# A minibinder along the loops of a bacterial HIT protein

An arginine in a target loop met the starting minibinder through a salt bridge, a backbone hydrogen bond and an aromatic ring. The target was a bacterial HIT domain-containing protein. All structures and binding outcomes here were computed, and none came from an assay.

Target sequence: MDCIFCKIAKKEILKEFIYKDQEMMVFPDINPIAPVHLLIMPKKHIVDFLDLEDNLLFGKLKTVIQKLIKNQKLEDRGYKIIVNGGGAQIINHLHFHLIGPLGKKVSIE

Starting binder: GRYRVLLAGYSERSGNYYFPAFDRRDGEYYLIRYDRSEDAFYAYPLAPDEQALSPLDLFRKMGYKVADDPKARELAEKIERQ

In silico complex, binder last:
């Protein structure tokens, strides 16, 4: 097991978390593309979104992401939630991106 | 126009341009983002603590560089013509 996110979950690599509990951990992306760019993931090693079979765990992921949207004050400022799968991900440990604020589309001609 | 652009910025990480701007319609400050891949503009209101920063200090906080290239000027003029 040589997954860097698993090592963080097992405290083999020290990390400062925005949020963590027994099942989940959240920390900033090291290459942010917006003022808020957080990675949200289960501590359990799940490779791909297609491998996420635990509906209770997915429900907890949703709840944590919703809390983060509010805590980061993104509700009305535009955000994206992204998961990369099918080999598009660089790290083969399921993680979601919360990115924002992105704004609302405006017409500028 | 509607907007007064305060400064033009660029992010190497996102590849996008950023324009803190004053909106004369509602008297509020916004960050306008030009999304290069979509060729589209997005805007969100600046928070009070963001408005308290000079545009340069805002860019330092957000990790944006001041942009002075022809594209940045073209986009700023386009925004101000609204």
């Amino acid at each position: 097991m040589d997954c860097i996110f698993c090592k963080i979950a097992k405290k083999e690599i020290l990390k400062e978390f925005i949020y963590k509990d027994q099942e989940m951990m959240v920390f900033p992306d090291i290459n942010p593309i917006a003022p808020v760019h957080l990675l949200i993931m289960p501590k359990k090693h799940i490779v791909d979104f297609l491998d996420l079979e635990d509906n209770l765990l997915f429900g907890k992921l949703k709840t944590v992401i919703q809390k983060l949207i509010k805590n980061q004050k993104l509700e009305d400022r535009g955000y994206k939630i992204i998961v990369n799968g099918g080999g598009a991900q660089i790290i083969n440990h399921l993680h979601f991106h919360l990115i924002g604020p992105l704004g609302k589309k405006v017409s500028i001609e | 126009g509607r907007y007064r652009v305060l400064l033009a910025g660029y992010s190497e990480r996102s590849g996008n341009y950023y324009f803190p701007a004053f909106d004369r319609r509602d008297g509020e400050y916004y960050l306008i983002r030009y999304d290069r891949s979509e060729d589209a503009f997005y805007a969100y209101p600046l928070a009070p603590d963001e408005q308290a920063l000079s545009p340069l200090d805002l860019f330092r906080k957000m990790g944006y560089k001041v942009a002075d290239d022809p594209k940045a000027r073209e986009l700023a003029e386009k925004i101000e013509r609204q």

That arginine was target Arg77. Nearby, the binder's fifth strand ran alongside the target's C-terminal tail, from Pro101 to Glu109. Each step mutated the baseline, meaning the best binder so far, and mutations were carried forward only where stated.

## The fifth strand and its surroundings

Step 1 combined p.Phe41Ser, p.Tyr44Phe, p.Glu50Val and p.Met62Ala. Binder Phe41 had paired with the backbone of target Val106 and touched Ile108, while Tyr44 lay against target Arg77, Pro101 and Gly103. Glu50 had supplied the salt bridge, and Met62 had covered target Pro35. The predicted effect was strongly negative. No reliable pose emerged, so the damage could not be traced to particular contacts.

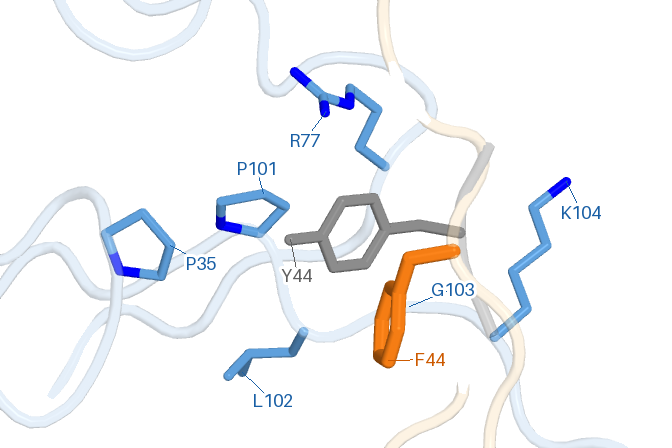
The p.Tyr44Phe variant is overlaid on the earlier pose near target Arg77, Pro101 and Gly103, with the old side chain gray, the new one orange and target residues blue. Each close-up shows one of several predicted models, with close polar atoms joined by dashes; the text counts only contacts that most of the models share.

Step 2 introduced p.Ile32Val, p.Leu46Phe, p.Lys78Gln and p.Gln82Ala. Binder Ile32 and Leu46 had grazed target Ile108 and Arg77, respectively, while Lys78 and Gln82 engaged target Ile108 and Glu109. The modelled interaction became much weaker. Ala82 still met Ile108 but lacked the hydrogen bond to the Glu109 backbone, and binder positions 32, 78 and 79 loosened around Ile108. A poorer hold on the tail's end may have contributed.

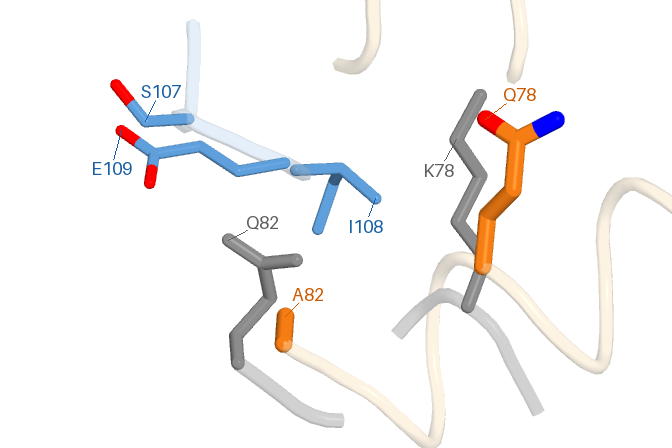
Mutations p.Gln82Ala and p.Lys78Gln appear beside target Ser107, Ile108 and Glu109.

Step 3 paired p.Tyr18Phe, at a residue skimming target Ile33, with p.Phe41Gln, at the ring against target Ile108. The pair was predicted to diminish binding. Gln41 kept the backbone pairing but leaned on Val106 instead of Ile108, and binder Ala43 and Lys78 lost packing against the tail. A polar amide probably suited this hydrophobic patch less well than a ring.

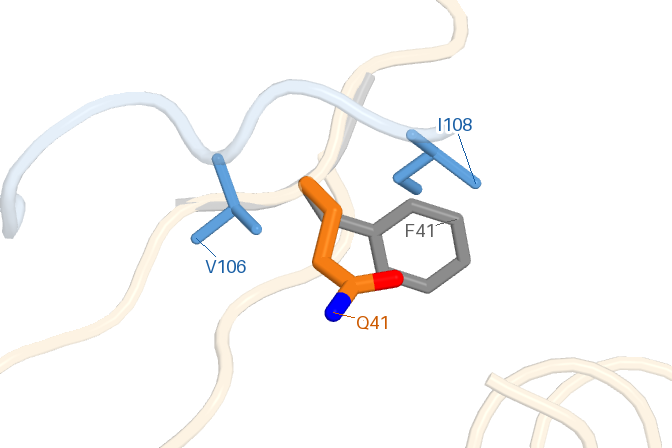
Mutation p.Phe41Gln is shown with target Val106 and Ile108.

Step 4 made p.Arg33Ala and p.Phe41Val. Binder Arg33 had rested against target Leu102 and hydrogen-bonded to its backbone, while Phe41 held Val106 and Ile108. By the model, the variant was far less likely to bind. It could not be placed with confidence, perhaps because both shortened side chains had supported the tail.

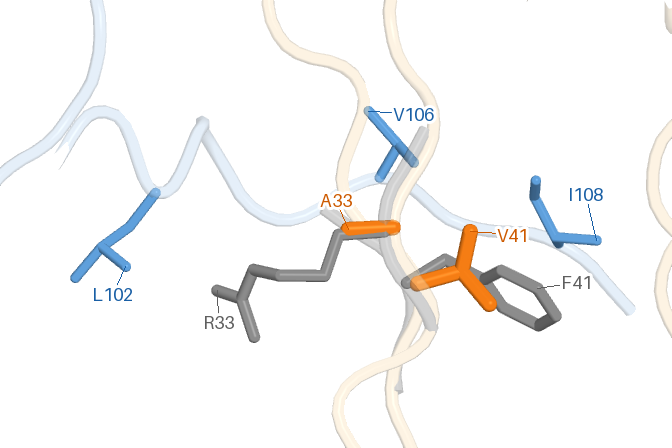
Mutations p.Phe41Val and p.Arg33Ala are superimposed on the earlier pose by target Leu102, Val106 and Ile108.

## Around target Lys73 and Arg77

Step 5 brought p.Arg36Pro and p.Ala47Leu into binder loops. Arg36 had no lasting partner, and Ala47 only just reached target Arg77. The mutations were expected to enhance affinity, and both entered the baseline. Leu47 lay against target Lys73 and Arg77, and binder Pro45 settled against Arg77, although Ile79 left target Ile108. Lysine and arginine have hydrocarbon stems that leucine could plausibly cover, but Pro36 may also have helped by stiffening its loop.

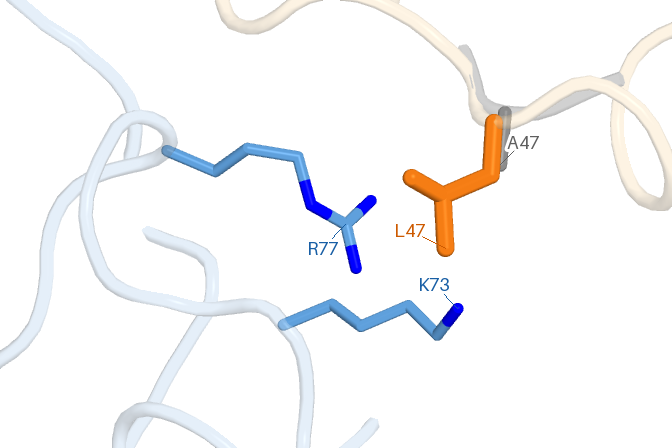
Mutation p.Ala47Leu is drawn with target Lys73 and Arg77.

Step 6 tested p.Tyr42Ala and p.Leu47Met. Binder Tyr42 had stretched across target Gly103, Lys104 and Lys105, and Leu47 across Lys73 and Arg77. Predicted binding diminished sharply. Ala42 reached only Gly103, Met47 reached only Arg77, and binder Pro45 lost its packing. Reduced coverage at either site could have explained the drop.

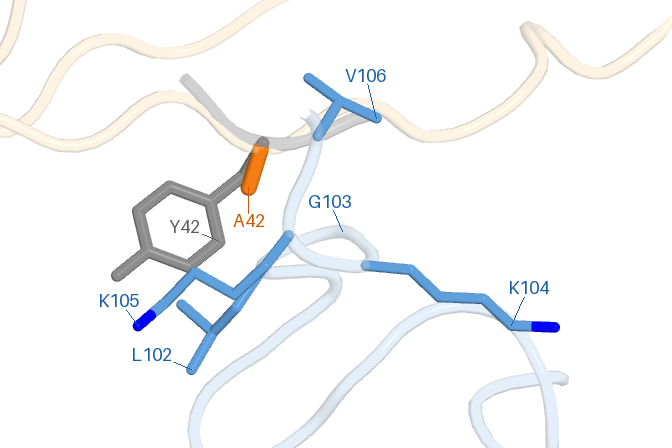
Mutation p.Tyr42Ala is seen along target Leu102 to Val106.

Step 7 applied p.Glu50Tyr and p.Gln82Tyr, replacing the salt-bridge partner of target Arg77 and the hydrogen-bond donor to the target Glu109 backbone. The modelled interaction weakened greatly. Tyr50 merely brushed target Pro35, Tyr82 lay along Val106 to Ile108, and binder Leu47 lost target Lys73. The rings apparently failed to make up for the lost polar bonds.

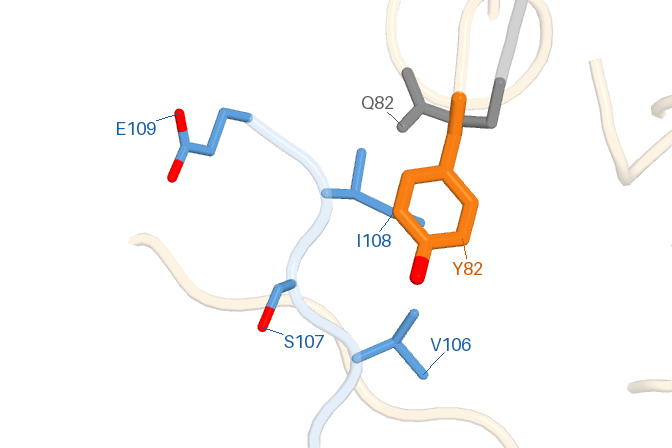
Mutation p.Gln82Tyr appears with target Val106 to Glu109.

## The Pro32 loop and neighboring contacts

Step 8 combined p.Arg13Asn, p.Phe41Arg, p.Glu50Asn and p.Tyr64Phe. In that order, the old side chains had met target Pro32, Ile108, Arg77 and, faintly, Pro35. The set was expected to reduce affinity severely. Asn13 hydrogen-bonded to the Pro32 backbone and Arg41 kept the ring's partners, but the salt bridge vanished and binder Ala43 and Lys78 lost tail packing. Leaving Arg77 unpaired and putting a charge beside Ile108 were both plausible costs.

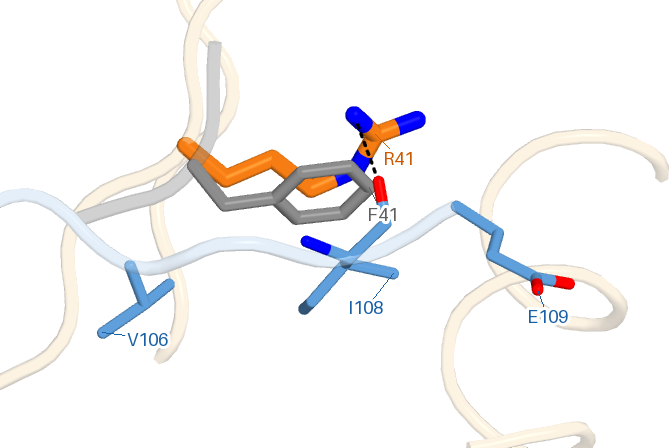
Mutation p.Phe41Arg is shown near target Val106, Ile108 and Glu109.

Step 9 made p.Arg13Asn, p.Ala43Leu, p.Asp49Glu and p.Met62Tyr. Binder Arg13 and Met62 had touched target Pro32 and Pro35, respectively. Ala43 had paired with the target Lys104 backbone and touched Val106, while Asp49 had no stable contact. The predicted effect was positive, and all four were kept.

Asn13 bonded to the Pro32 backbone and met target Ile33, while Glu49 formed a salt bridge with target Lys73, presumably through its extra methylene. Leu43 and Tyr62 offered larger side chains to the same partners. No single mutation could be credited.

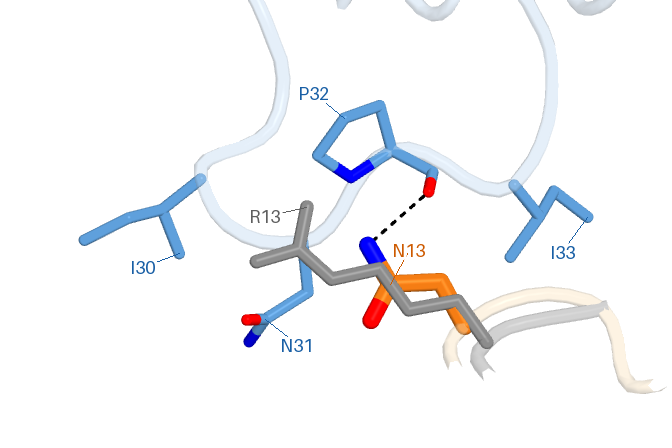
Mutation p.Arg13Asn is drawn beside target Ile30 to Ile33.

Step 10 introduced p.Ala40Pro, p.Tyr42Thr, p.Leu43Glu and p.Leu47Met. The three strand residues had lined target Gly103 to Val106, and Leu47 had covered Lys73 and Arg77. By the model, binding became far less likely, and no dependable pose was found. Proline may have distorted the strand, or glutamate may have been poorly suited to hydrophobic Val106.

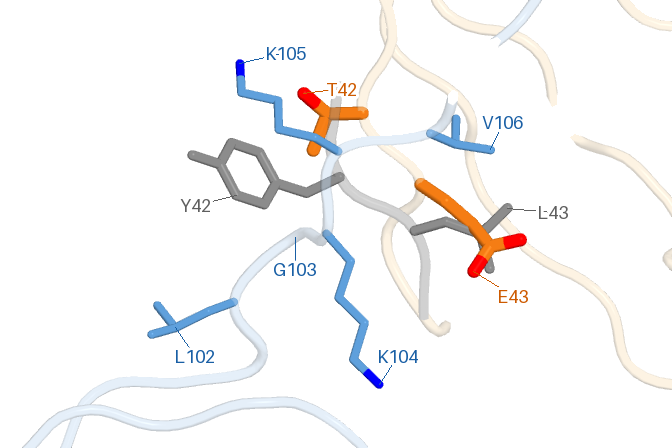
Mutations p.Tyr42Thr and p.Leu43Glu appear with target Leu102 to Val106.

Step 11 restored starting residues through p.Asn13Arg, p.Leu43Ala, p.Leu47Ala and p.Tyr62Met. The outgoing residues had engaged the target's Pro32 loop, Lys104, Val106, Lys73 and Arg77. The modelled interaction got weaker. Arg13 touched target Asn31 to Ile33 without the backbone hydrogen bond, and Ala47 lost Lys73 and scarcely reached Arg77. This supported the earlier substitutions as a group.

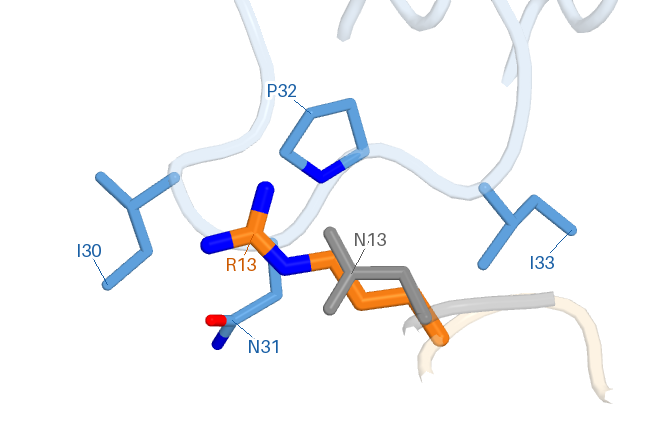
Mutation p.Asn13Arg is seen against target Ile30 to Ile33.

## The target's tail and the interface rim

Step 12 paired p.Leu31Met with p.Lys78Asp. Binder Leu31 had no persistent target contact, whereas Lys78 lay against target Ile108 and Glu109. The pair was predicted to boost binding and joined the baseline. Met31 stayed out of contact and Asp78 only grazed Ile108, so local contacts did not explain the gain. Elsewhere, binder Tyr44 added target Leu102 and Pro45 recovered its backbone hydrogen bond to Arg77, suggesting an indirect adjustment.

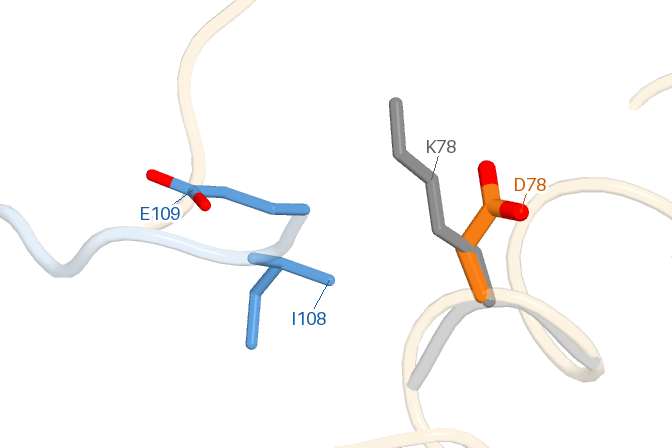
Mutation p.Lys78Asp is shown beside target Ile108 and Glu109.

Step 13 tested p.Leu43Arg and p.Tyr44Arg. Binder Leu43 had engaged target Lys104 and Val106, and Tyr44 had spanned Arg77 and Pro101 to Gly103. Predicted binding was essentially unchanged, and the baseline stood. Arg43 kept the same contacts, while Arg44 met target Pro35 and Pro101. New packing along target Ile33 to Pro35 may have offset the hydrogen bonds lost by binder Asn13 and Pro45.

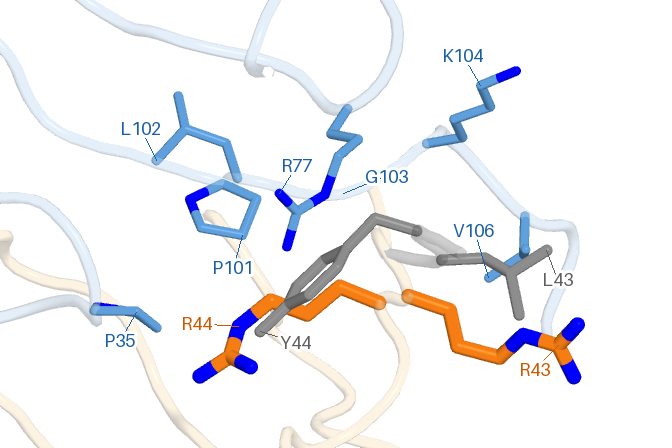
Mutations p.Tyr44Arg and p.Leu43Arg are drawn among target Pro35, Arg77, Pro101 and Val106.

Step 14 applied p.Ala40Glu, p.Phe41Leu, p.Tyr42Leu and p.Leu43Gln. Binder Ala40 had skimmed target Lys105, and the others had held Gly103 to Val106 and Ile108. The predicted effect was negative. Glu40 gained a salt bridge with Lys105, Leu42 and Gln43 kept their partners, and binder Tyr3 reached Val106, but Leu41 shifted from Ile108 to Val106. As in step 3, uncovering Ile108 was a possible cost.

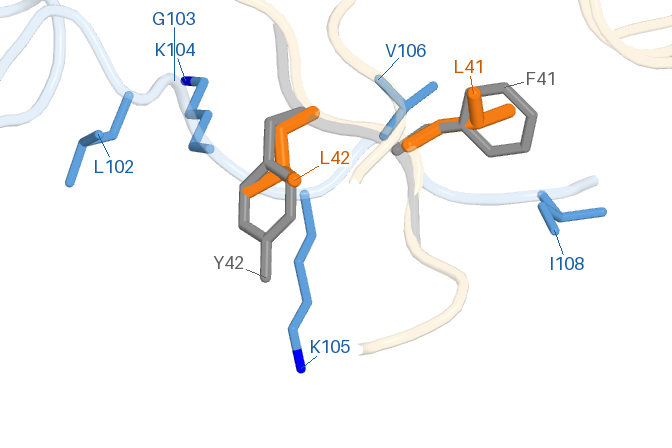
Mutations p.Tyr42Leu and p.Phe41Leu appear along target Leu102 to Val106 and Ile108.

Step 15 made p.Glu49Asp and p.Gln82Asn, shortening the salt-bridge partner of target Lys73 and a residue that by then touched only target Ile108. Expected affinity stayed about level, and neither was adopted. Asp49 lost the bridge, while Asn82 kept Ile108 and bonded to the target Glu109 backbone. The effects may have cancelled, or both may have been small.

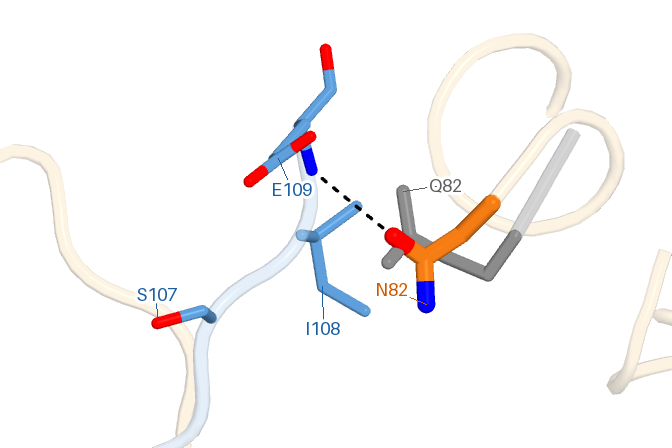
Mutation p.Gln82Asn is seen with target Ser107 to Glu109.

Step 16 introduced p.Tyr3Phe and p.Leu46Met at binder residues in glancing contact with target Ile108 and Arg77, respectively. The predicted effect was neutral, leaving the baseline in place. Phe3 had no consistent partner and Met46 still only brushed Arg77, as might be expected of peripheral positions.

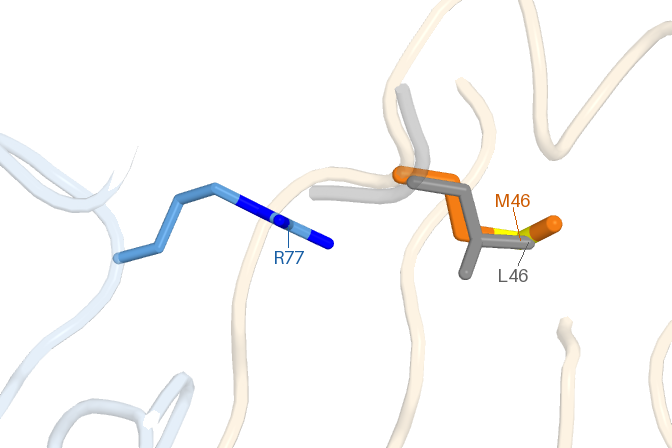
Mutation p.Leu46Met is shown next to target Arg77.

## The whole interface

The best design came from step 12 and carried p.Arg13Asn, p.Leu31Met, p.Arg36Pro, p.Ala43Leu, p.Ala47Leu, p.Asp49Glu, p.Met62Tyr and p.Lys78Asp. Its modelled interaction was far stronger than the starting binder's, and its interface was confidently predicted.

Final binder: GRYRVLLAGYSENSGNYYFPAFDRRDGEYYMIRYDPSEDAFYLYPLLPEEQALSPLDLFRKYGYKVADDPKARELAEDIERQ

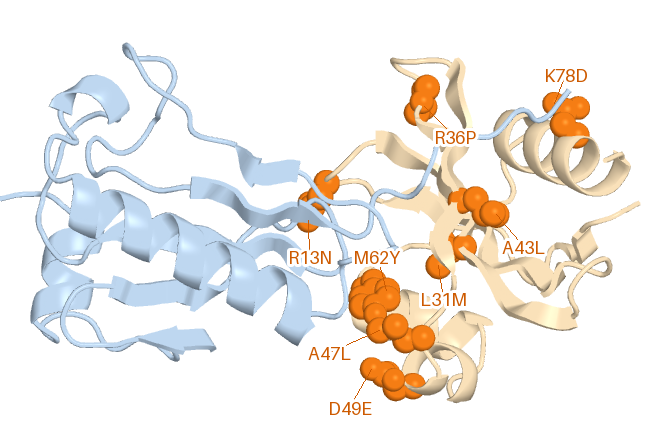
The final complex has the target in pale blue and the binder in pale orange, with side chains that differ from the start as orange spheres.

The predictions favored a binder strand paired with the target's tail, with backbone hydrogen bonds from positions 41 and 43 to target Val106 and Lys104. Aromatic Phe41 covered target Ile108, Tyr42 spanned Gly103 to Lys105, and Arg33 held Leu102. Around target Arg77 and Lys73, they favored acidic Glu50 and hydrophobic Leu47, supported by Pro45. The target's Pro32 loop was served by a short hydrogen-bond donor, Asn13, and by the ring of Tyr62.

Binder positions 43 and 44 tolerated arginines together, and positions 49 and 82 tolerated shorter polar side chains together. The changes to avoid were replacements of Phe41, Tyr42 or Glu50. Every variant lacking one of them was predicted to bind less well, although each also carried other mutations.